# Design review: a nanobody against a DUF3846 domain-containing protein

Target, a DUF3846 domain-containing protein (possibly one domain of it): MAEIIKTNGTRQSVQPANGTDFTLKEMQAIVGGDIELVFLNETEIMVVNEEGKINDLAYNSAATRIFKENHPSVSDYIVGDVLVCDNKQIK

Starting nanobody: QLQLVESGGGLVQAGGSLRLSCTASGSNYAMGWFRQGPGKEREFVAYITRSLLTPYYADSVKGRFTISRDNAKNTLYLQMNSLKSEDTAVYYCAAFDISTLEWAVWGKGTRVTVSS

Predicted starting complex, target first:
């Protein structure tokens, strides 16, 4: 139910190490820095690098498409590797 | 220590509008609004991220309420339009602490009363 979406378009299934929820350190490792939680809908969250644009992380077209599908009125975009997971997998 | 102070509550007729403000003593948080109606549990209203400024709304307010923030002024806003009697509640500003993954800081609330 959880997926890493990389900037090269690769999607990788992932599970939290404890079997139930991702820790802050796990999420930070995935995105490569401090995180920001973006609610996509009632059940899904996208975890993004909070400073990805400042640090010039690469554009993530797959993540941006998912983000815009859920937030069509927002004129922003996603950079860096991200995690998409169920909101229950984040405490 | 972060402190949150809400303002802008009051009495308004159904169908009317009201704008709430929340001033924070610091700025490094995702922020949101919650409310607690008479005899009810506190419920989520809206959330906005710090950097992407991406809003998310409870279904009950979607299309009627708009959350926004001004990071330069450390101020969170909730524009409430088309108010209904069921929107009557004490509205709380809250800050999400990413280091603990909790809604860690809460204001004391501002009362909104919607009369028919």
């Amino acid at each position: 139910m959880a997926e890493i979406i990389k900037t090269n378009g690769t999607r990788q299934s992932v599970q939290p190490a404890n079997g139930t929820d991702f820790t802050l350190k796990e999420m930070q490792a995935i995105v490569g820095g401090d995180i920001e939680l973006v609610f996509l809908n009632e059940t899904e969250i996208m975890v993004v690098n909070e400073e990805g644009k400042i640090n010039d992380l690469a554009y993530n077209s797959a993540a941006t498409r998912i983000f815009k599908e859920n937030h069509p009125s927002v004129s922003d975009y996603i950079v860096g590797d991200v995690l998409v997971c169920d909101n229950k997998q984040i405490k | 220590q972060l402190q949150l102070v809400e303002s802008g509550g009051g009495l308004v007729q159904a169908g009317g509008s009201l704008r709430l403000s929340c001033t924070a003593s610091g700025s490094n948080y995702a922020m949101g609004w919650f409310r607690q109606g008479p005899g009810k549990e506190r419920e989520f209203v809206a959330y906005i991220t710090r950097s992407l400024l991406t809003p998310y709304y409870a279904d009950s307010v979607k299309g009627r309420f708009t959350i926004s923030r001004d990071n330069a002024k450390n101020t969170l806003y909730l524009q409430m339009n088309s108010l209904k009697s069921e929107d009557t509640a004490v509205y709380y500003c809250a800050a999400f602490d990413i280091s603990t993954l909790e809604w860690a800081v809460w204001g004391k609330g501002t009362r909104v009363t919607v009369s028919s």

The site centred on the target's Ile35–Phe39 strand, where acidic Glu36 lay among hydrophobic side chains. Binder residues 47–56 met this strand and nearby target residues, including Glu50, Phe67 and His71, while binder residues 96, 98 and 101 covered the target's Met27, Ile35 and Leu37. Numbering is sequential along each chain and follows no antibody scheme.

All structures and outcomes here were computed, and none was checked by experiment. Each round modified the baseline, meaning the best design so far.

## Round 1: p.Pro55Gln

Binder Pro55 only grazed target His71 and Val74. Where p.Pro55Gln was made, predicted affinity slipped. No reliable binding pose emerged. Such light contacts explained little, although proline's rigidity may have supported its neighbours.

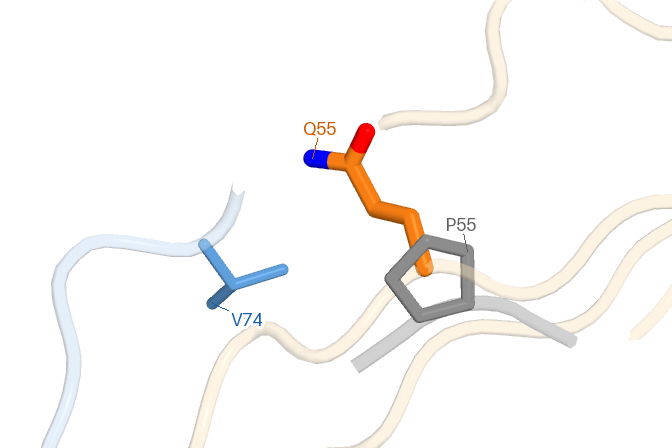
The p.Pro55Gln substitution near target Val74, with the old side chain gray, the new one orange and target residues blue. Each close-up shows one of several predicted models, with close polar atoms joined by dashes; the text goes by what most predictions agree on, which may be fewer bonds.

## Round 2: p.Arg50Asn

Binder Arg50 formed a salt bridge with target Glu50 and a backbone hydrogen bond to Glu36. The computed verdict on p.Arg50Asn was inconsequential, so arginine stayed. Asparagine kept the backbone bond and hydrogen-bonded to Glu50, suggesting that a neutral polar partner could replace the charge.

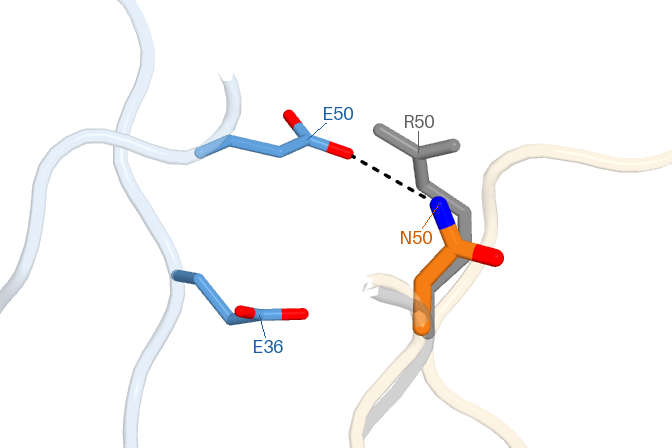
The p.Arg50Asn substitution with target Glu36 and Glu50.

## Round 3: p.Ile98Trp

Binder Ile98 rested against target Ile35 and Leu37. As a variant of the baseline, p.Ile98Trp was a weaker predicted binder. It could not be placed confidently, perhaps because the indole was too bulky for this patch.

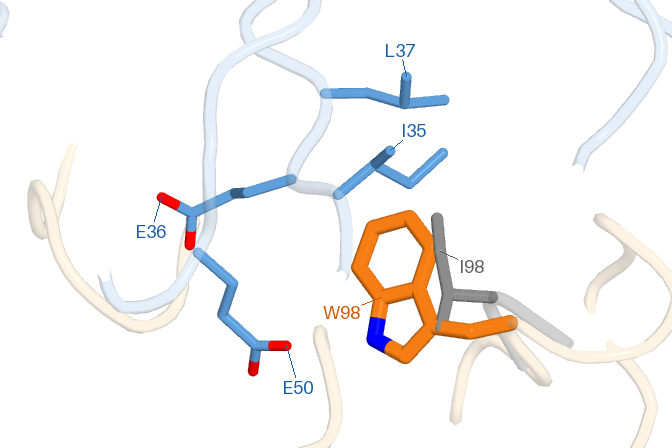
The p.Ile98Trp substitution with target Ile35, Glu36, Leu37 and Glu50.

## Round 4: p.Leu101Glu

Binder Leu101 lay against target Met27. Modeling suggested that, upon p.Leu101Glu, the binder lost affinity. Its pose was uncertain, but a carboxylate would probably pay for shedding water beside a nonpolar methionine.

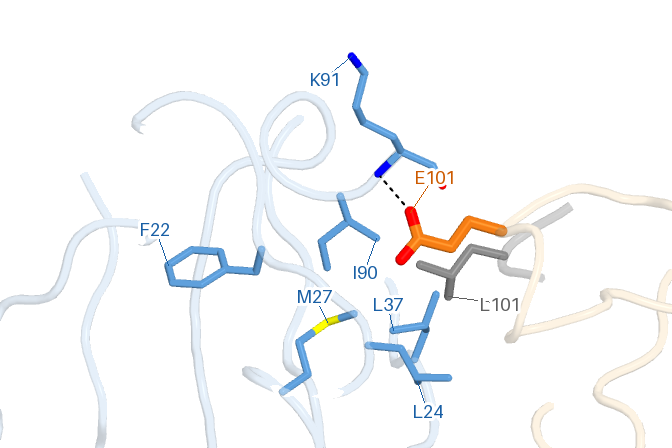
The p.Leu101Glu substitution with target Leu24, Met27, Leu37 and Ile90.

## Round 5: p.Ile98Val

This substitution trimmed a carbon from binder Ile98, which touched target Ile35 and Leu37. It seemed not to matter for predicted binding and was not kept. Valine held only the Ile35 contact. Elsewhere, binder Ser51 gained a hydrogen bond to target Glu36 and binder Leu101 reached target Lys91, possibly compensating.

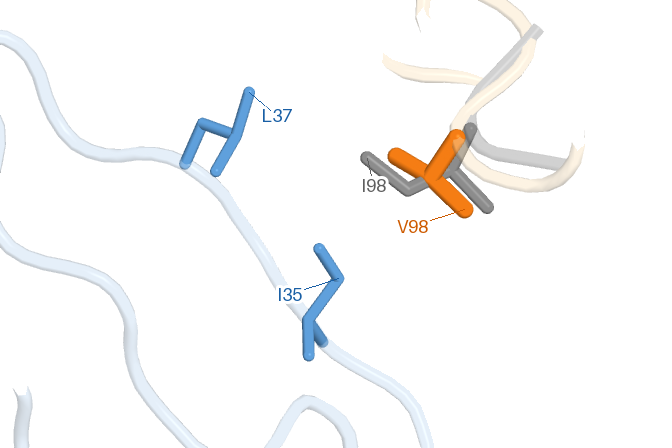
The p.Ile98Val substitution with target Ile35 and Leu37.

## Round 6: p.Phe96Ile

Binder Phe96 leaned on target Leu37. With p.Phe96Ile in place, modelled affinity fell. No dependable complex was obtained, and the shorter, branched side chain may have covered the leucine less well than a flat ring.

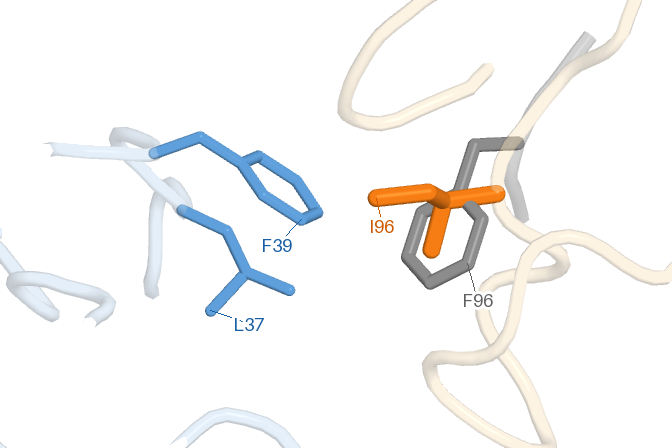
The p.Phe96Ile substitution with target Leu37 and Phe39.

## Round 7: p.Ile98Trp/p.Ser99Arg

Binder Ile98 contacted target Ile35 and Leu37, while binder Ser99 brushed target Leu24. The predicted verdict on the pair was detrimental, and the pose was unresolved. Tryptophan had already been unfavorable alone. Arginine did not rescue it, and its own effect remained unknown.

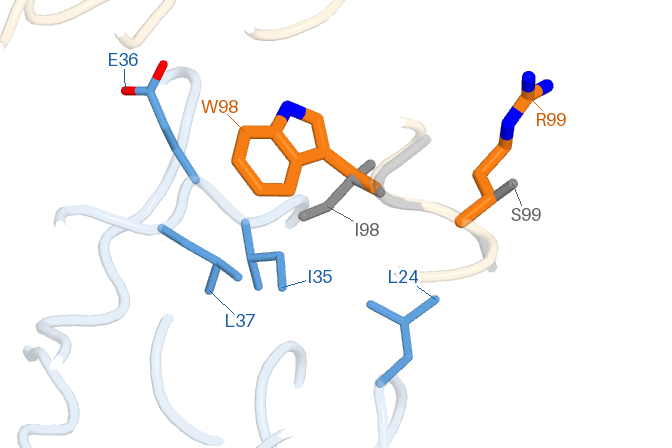
The p.Ile98Trp/p.Ser99Arg pair with target Leu24, Ile35, Glu36 and Leu37.

## Round 8: p.Leu101Val

Valine shortened binder Leu101, the partner of target Met27, while keeping it nonpolar. This variant was predicted to bind more weakly than the baseline. Its contacts could not be established, but the result suggested that reach mattered as well as hydrophobicity.

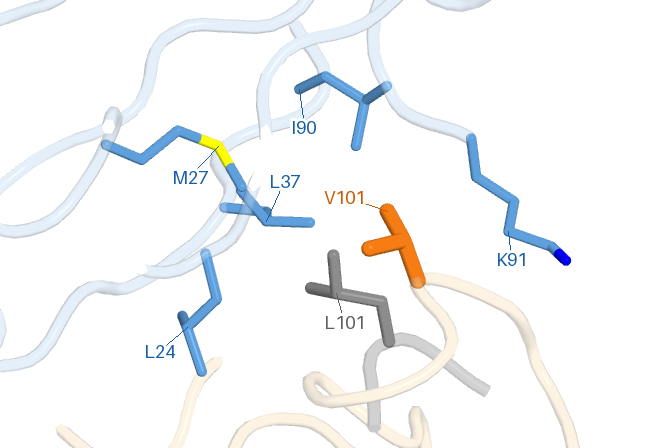
The p.Leu101Val substitution with target Leu24, Met27, Leu37 and Ile90.

## Round 9: p.Ile98Leu/p.Leu101Phe

Binder Ile98 and Leu101 together covered target Ile35, Leu37 and Met27. Modeling suggested that the double substitution cost the binder affinity, and it gave no trustworthy pose. Both replacements were hydrophobic, so shape was the likely problem, though neither could be blamed individually.

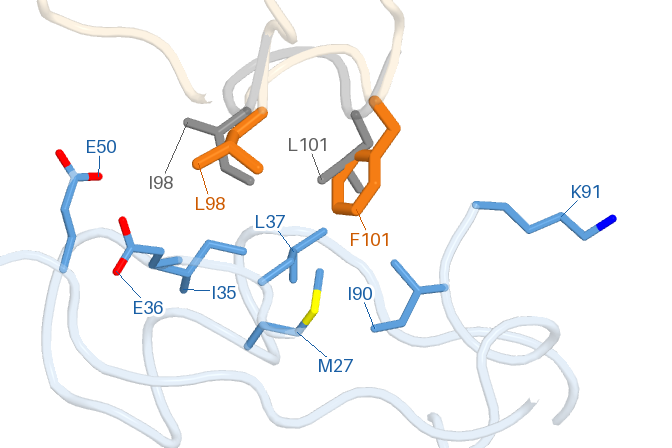
The p.Ile98Leu/p.Leu101Phe pair with target Met27, Ile35, Leu37 and Ile90.

## Round 10: p.Pro55Ala/p.Ile98Leu

Binder Pro55 skimmed target His71 and Val74, and binder Ile98 met target Ile35 and Leu37. The pair seemed to hurt predicted binding and left the geometry in doubt. A looser backbone, altered side-chain branching or both could have been responsible.

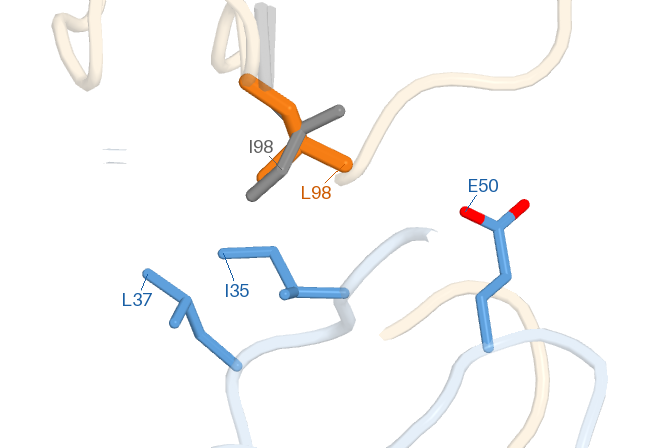
The p.Ile98Leu substitution with target Ile35, Leu37 and Glu50.

## Round 11: p.Phe96Tyr

This substitution added a hydroxyl to binder Phe96, whose ring touched target Leu37. Where p.Phe96Tyr was made, predicted affinity climbed, and the variant became the baseline. Tyrosine preserved the Leu37 contact, consistent with a preference for an aromatic ring. No new hydrogen bond to the target appeared, so the contacts did not explain the gain.

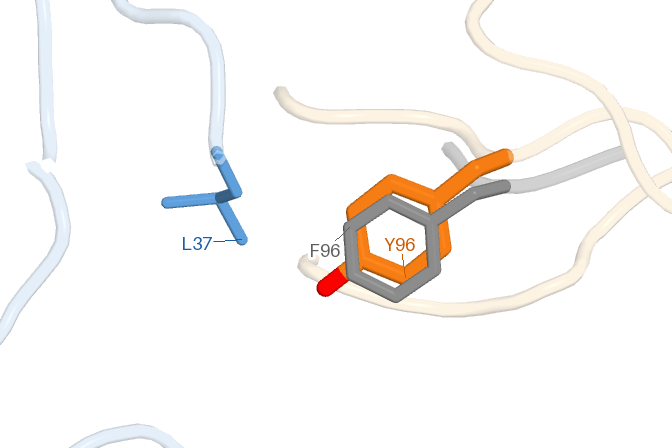
The p.Phe96Tyr substitution with target Leu37.

## Round 12: p.Thr54Trp

Binder Thr54 sat against target Val38, Phe67 and His71. The computed verdict on p.Thr54Trp was strongly detrimental. No convincing pose was found, and the much larger side chain probably lacked room in this baseline's arrangement.

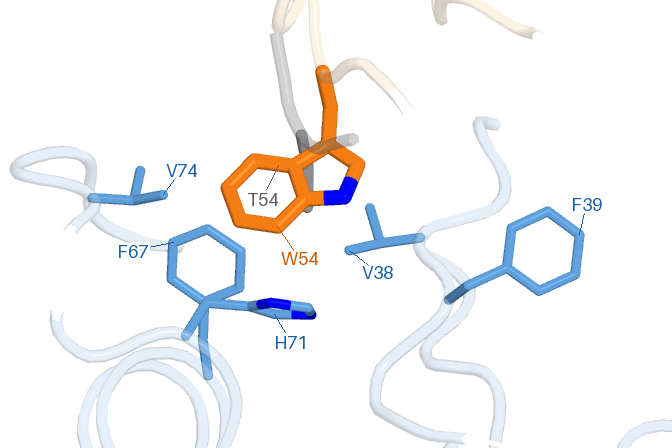
The p.Thr54Trp substitution with target Val38, Phe67, His71 and Val74.

## Round 13: p.Ser51Val

Binder Ser51 hydrogen-bonded through its backbone to target Glu36. As a variant of the baseline, p.Ser51Val was a stronger predicted binder and was carried forward. Valine kept that bond and nestled against target Glu36 and Glu50, although binder Leu52 lost contact with target Asp76. The gain likely came from covering the glutamates' nonpolar stems.

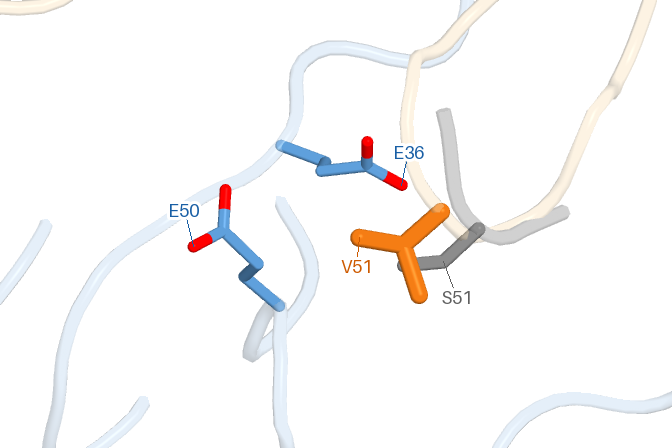
The p.Ser51Val substitution with target Glu36 and Glu50.

## Round 14: p.Leu52Gln

Binder Leu52 also made a backbone hydrogen bond to target Glu36. Modeling suggested that, upon p.Leu52Gln, the binder lost a great deal of affinity. The complex was poorly defined. Glutamine could in principle make the same bond, so its flexible, polar side chain was the likelier cause.

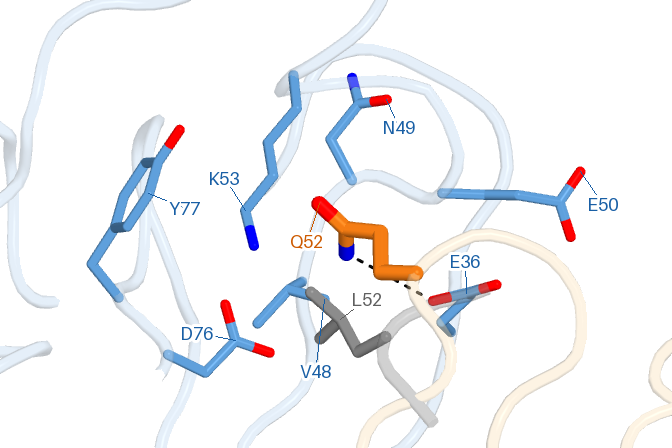
The p.Leu52Gln substitution with target Glu36, Val48, Lys53 and Asp76.

## Round 15: p.Leu52Tyr/p.Thr54Trp

Binder Leu52 held target Glu36 through its backbone, and binder Thr54 touched target Val38, Phe67 and His71. The pair seemed to help predicted binding greatly and became the baseline.

Tyr52 kept the backbone bond, lay against target Val48, Glu50 and Lys53, and hydrogen-bonded to the target backbone at Asn49, Glu50 and Gly52. Trp54 contacted target Val38, Phe67, Asp76 and Ile78, with a hydrogen bond to Asp76. Binder Thr49 traded its contact with target Val38 for a hydrogen bond to Glu36, and binder Tyr56 reached target His71.

Since tryptophan alone had been strongly unfavorable, tyrosine may have anchored the loop in a position that accommodated the indole. Tyrosine was never tried alone, so the credit belonged to the pair.

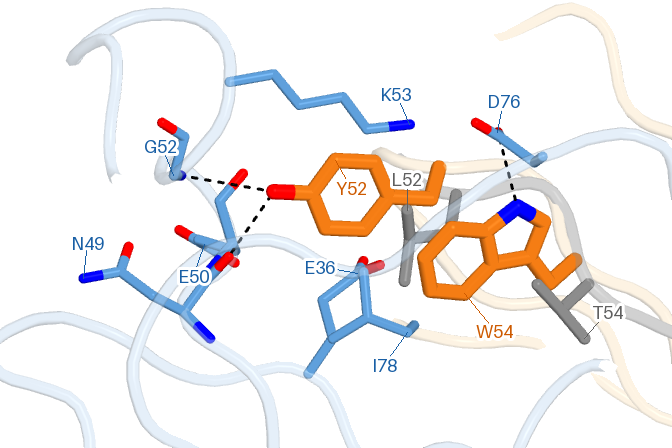
The p.Leu52Tyr/p.Thr54Trp pair with target Asn49, Glu50, Gly52, Asp76 and Ile78.

## Round 16: p.Pro55Asn

Binder Pro55 now made a backbone hydrogen bond to target His71. Where p.Pro55Asn was made, predicted affinity dropped sharply, and no pose could be trusted. As with glutamine, losing proline's constraint may have loosened this segment, which now placed both Trp54 and Tyr56.

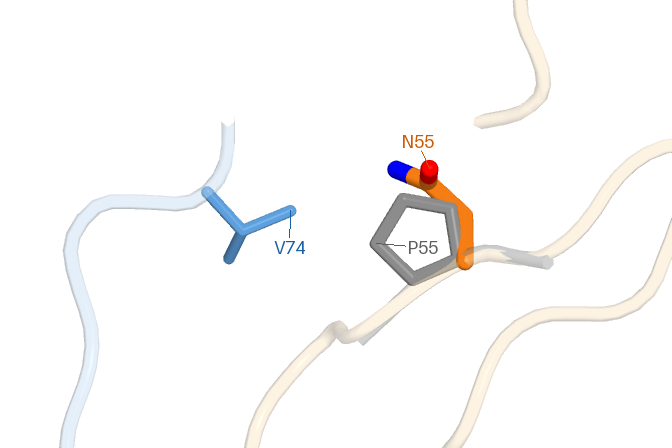
The p.Pro55Asn substitution with target Val74.

## Round 17: p.Val51Glu

Binder Val51 rested on target Glu36 and Glu50, with a backbone hydrogen bond to Glu36. The computed verdict on p.Val51Glu was strongly detrimental. Glutamate retained those contacts but brought its negative charge close to Glu50, making repulsion the likely reason.

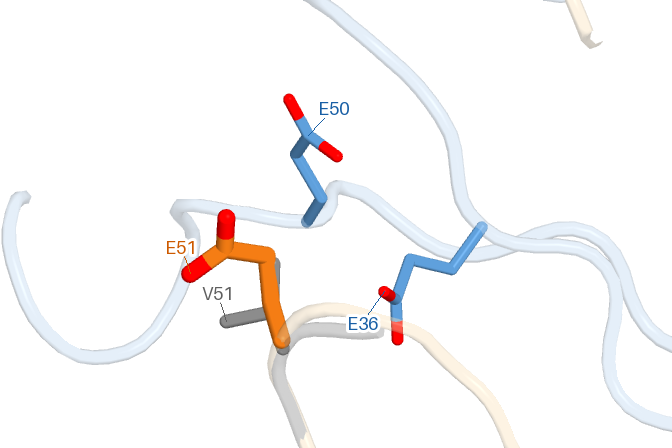
The p.Val51Glu substitution with target Glu36 and Glu50.

## The resulting design and what the target favored

The best design came from round 15 and carried p.Ser51Val/p.Leu52Tyr/p.Thr54Trp/p.Phe96Tyr. It was predicted to bind far better than the starting nanobody.

Final sequence: QLQLVESGGGLVQAGGSLRLSCTASGSNYAMGWFRQGPGKEREFVAYITRVYLWPYYADSVKGRFTISRDNAKNTLYLQMNSLKSEDTAVYYCAAYDISTLEWAVWGKGTRVTVSS

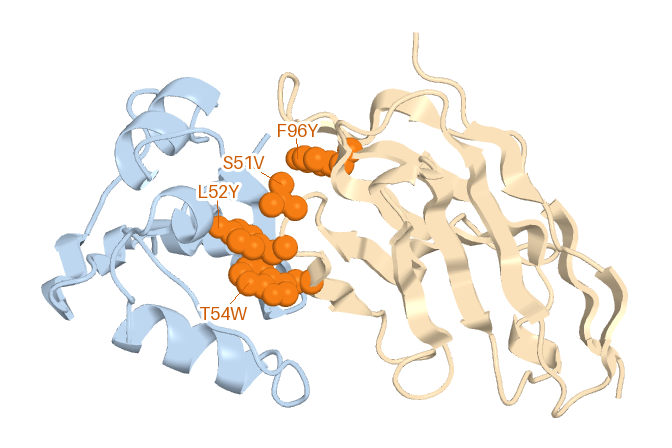
The whole final complex, with the target pale blue, the binder pale orange and side chains that differ from the start as orange spheres.

The predictions favored a binder that held target Glu36 through the backbone of positions 50–52. Position 50 accepted arginine or asparagine as a partner for target Glu50, while position 51 did best with small, nonpolar valine. The largest gain came from binder Tyr52 and Trp54 together, both offering an aromatic surface and hydrogen bonding. Binder Tyr47 and Tyr56 also gripped target Phe39 and nearby backbone, but were never varied.

At the target's Met27, Ile35 and Leu37 patch, the predictions favored an aromatic ring at binder position 96, preferably tyrosine, with isoleucine or valine at 98 and leucine at 101. They disfavored glutamate at 51 or 101, glutamine at 52, tryptophan at 98, shortening Leu101, replacing Pro55, and introducing Trp54 on its own.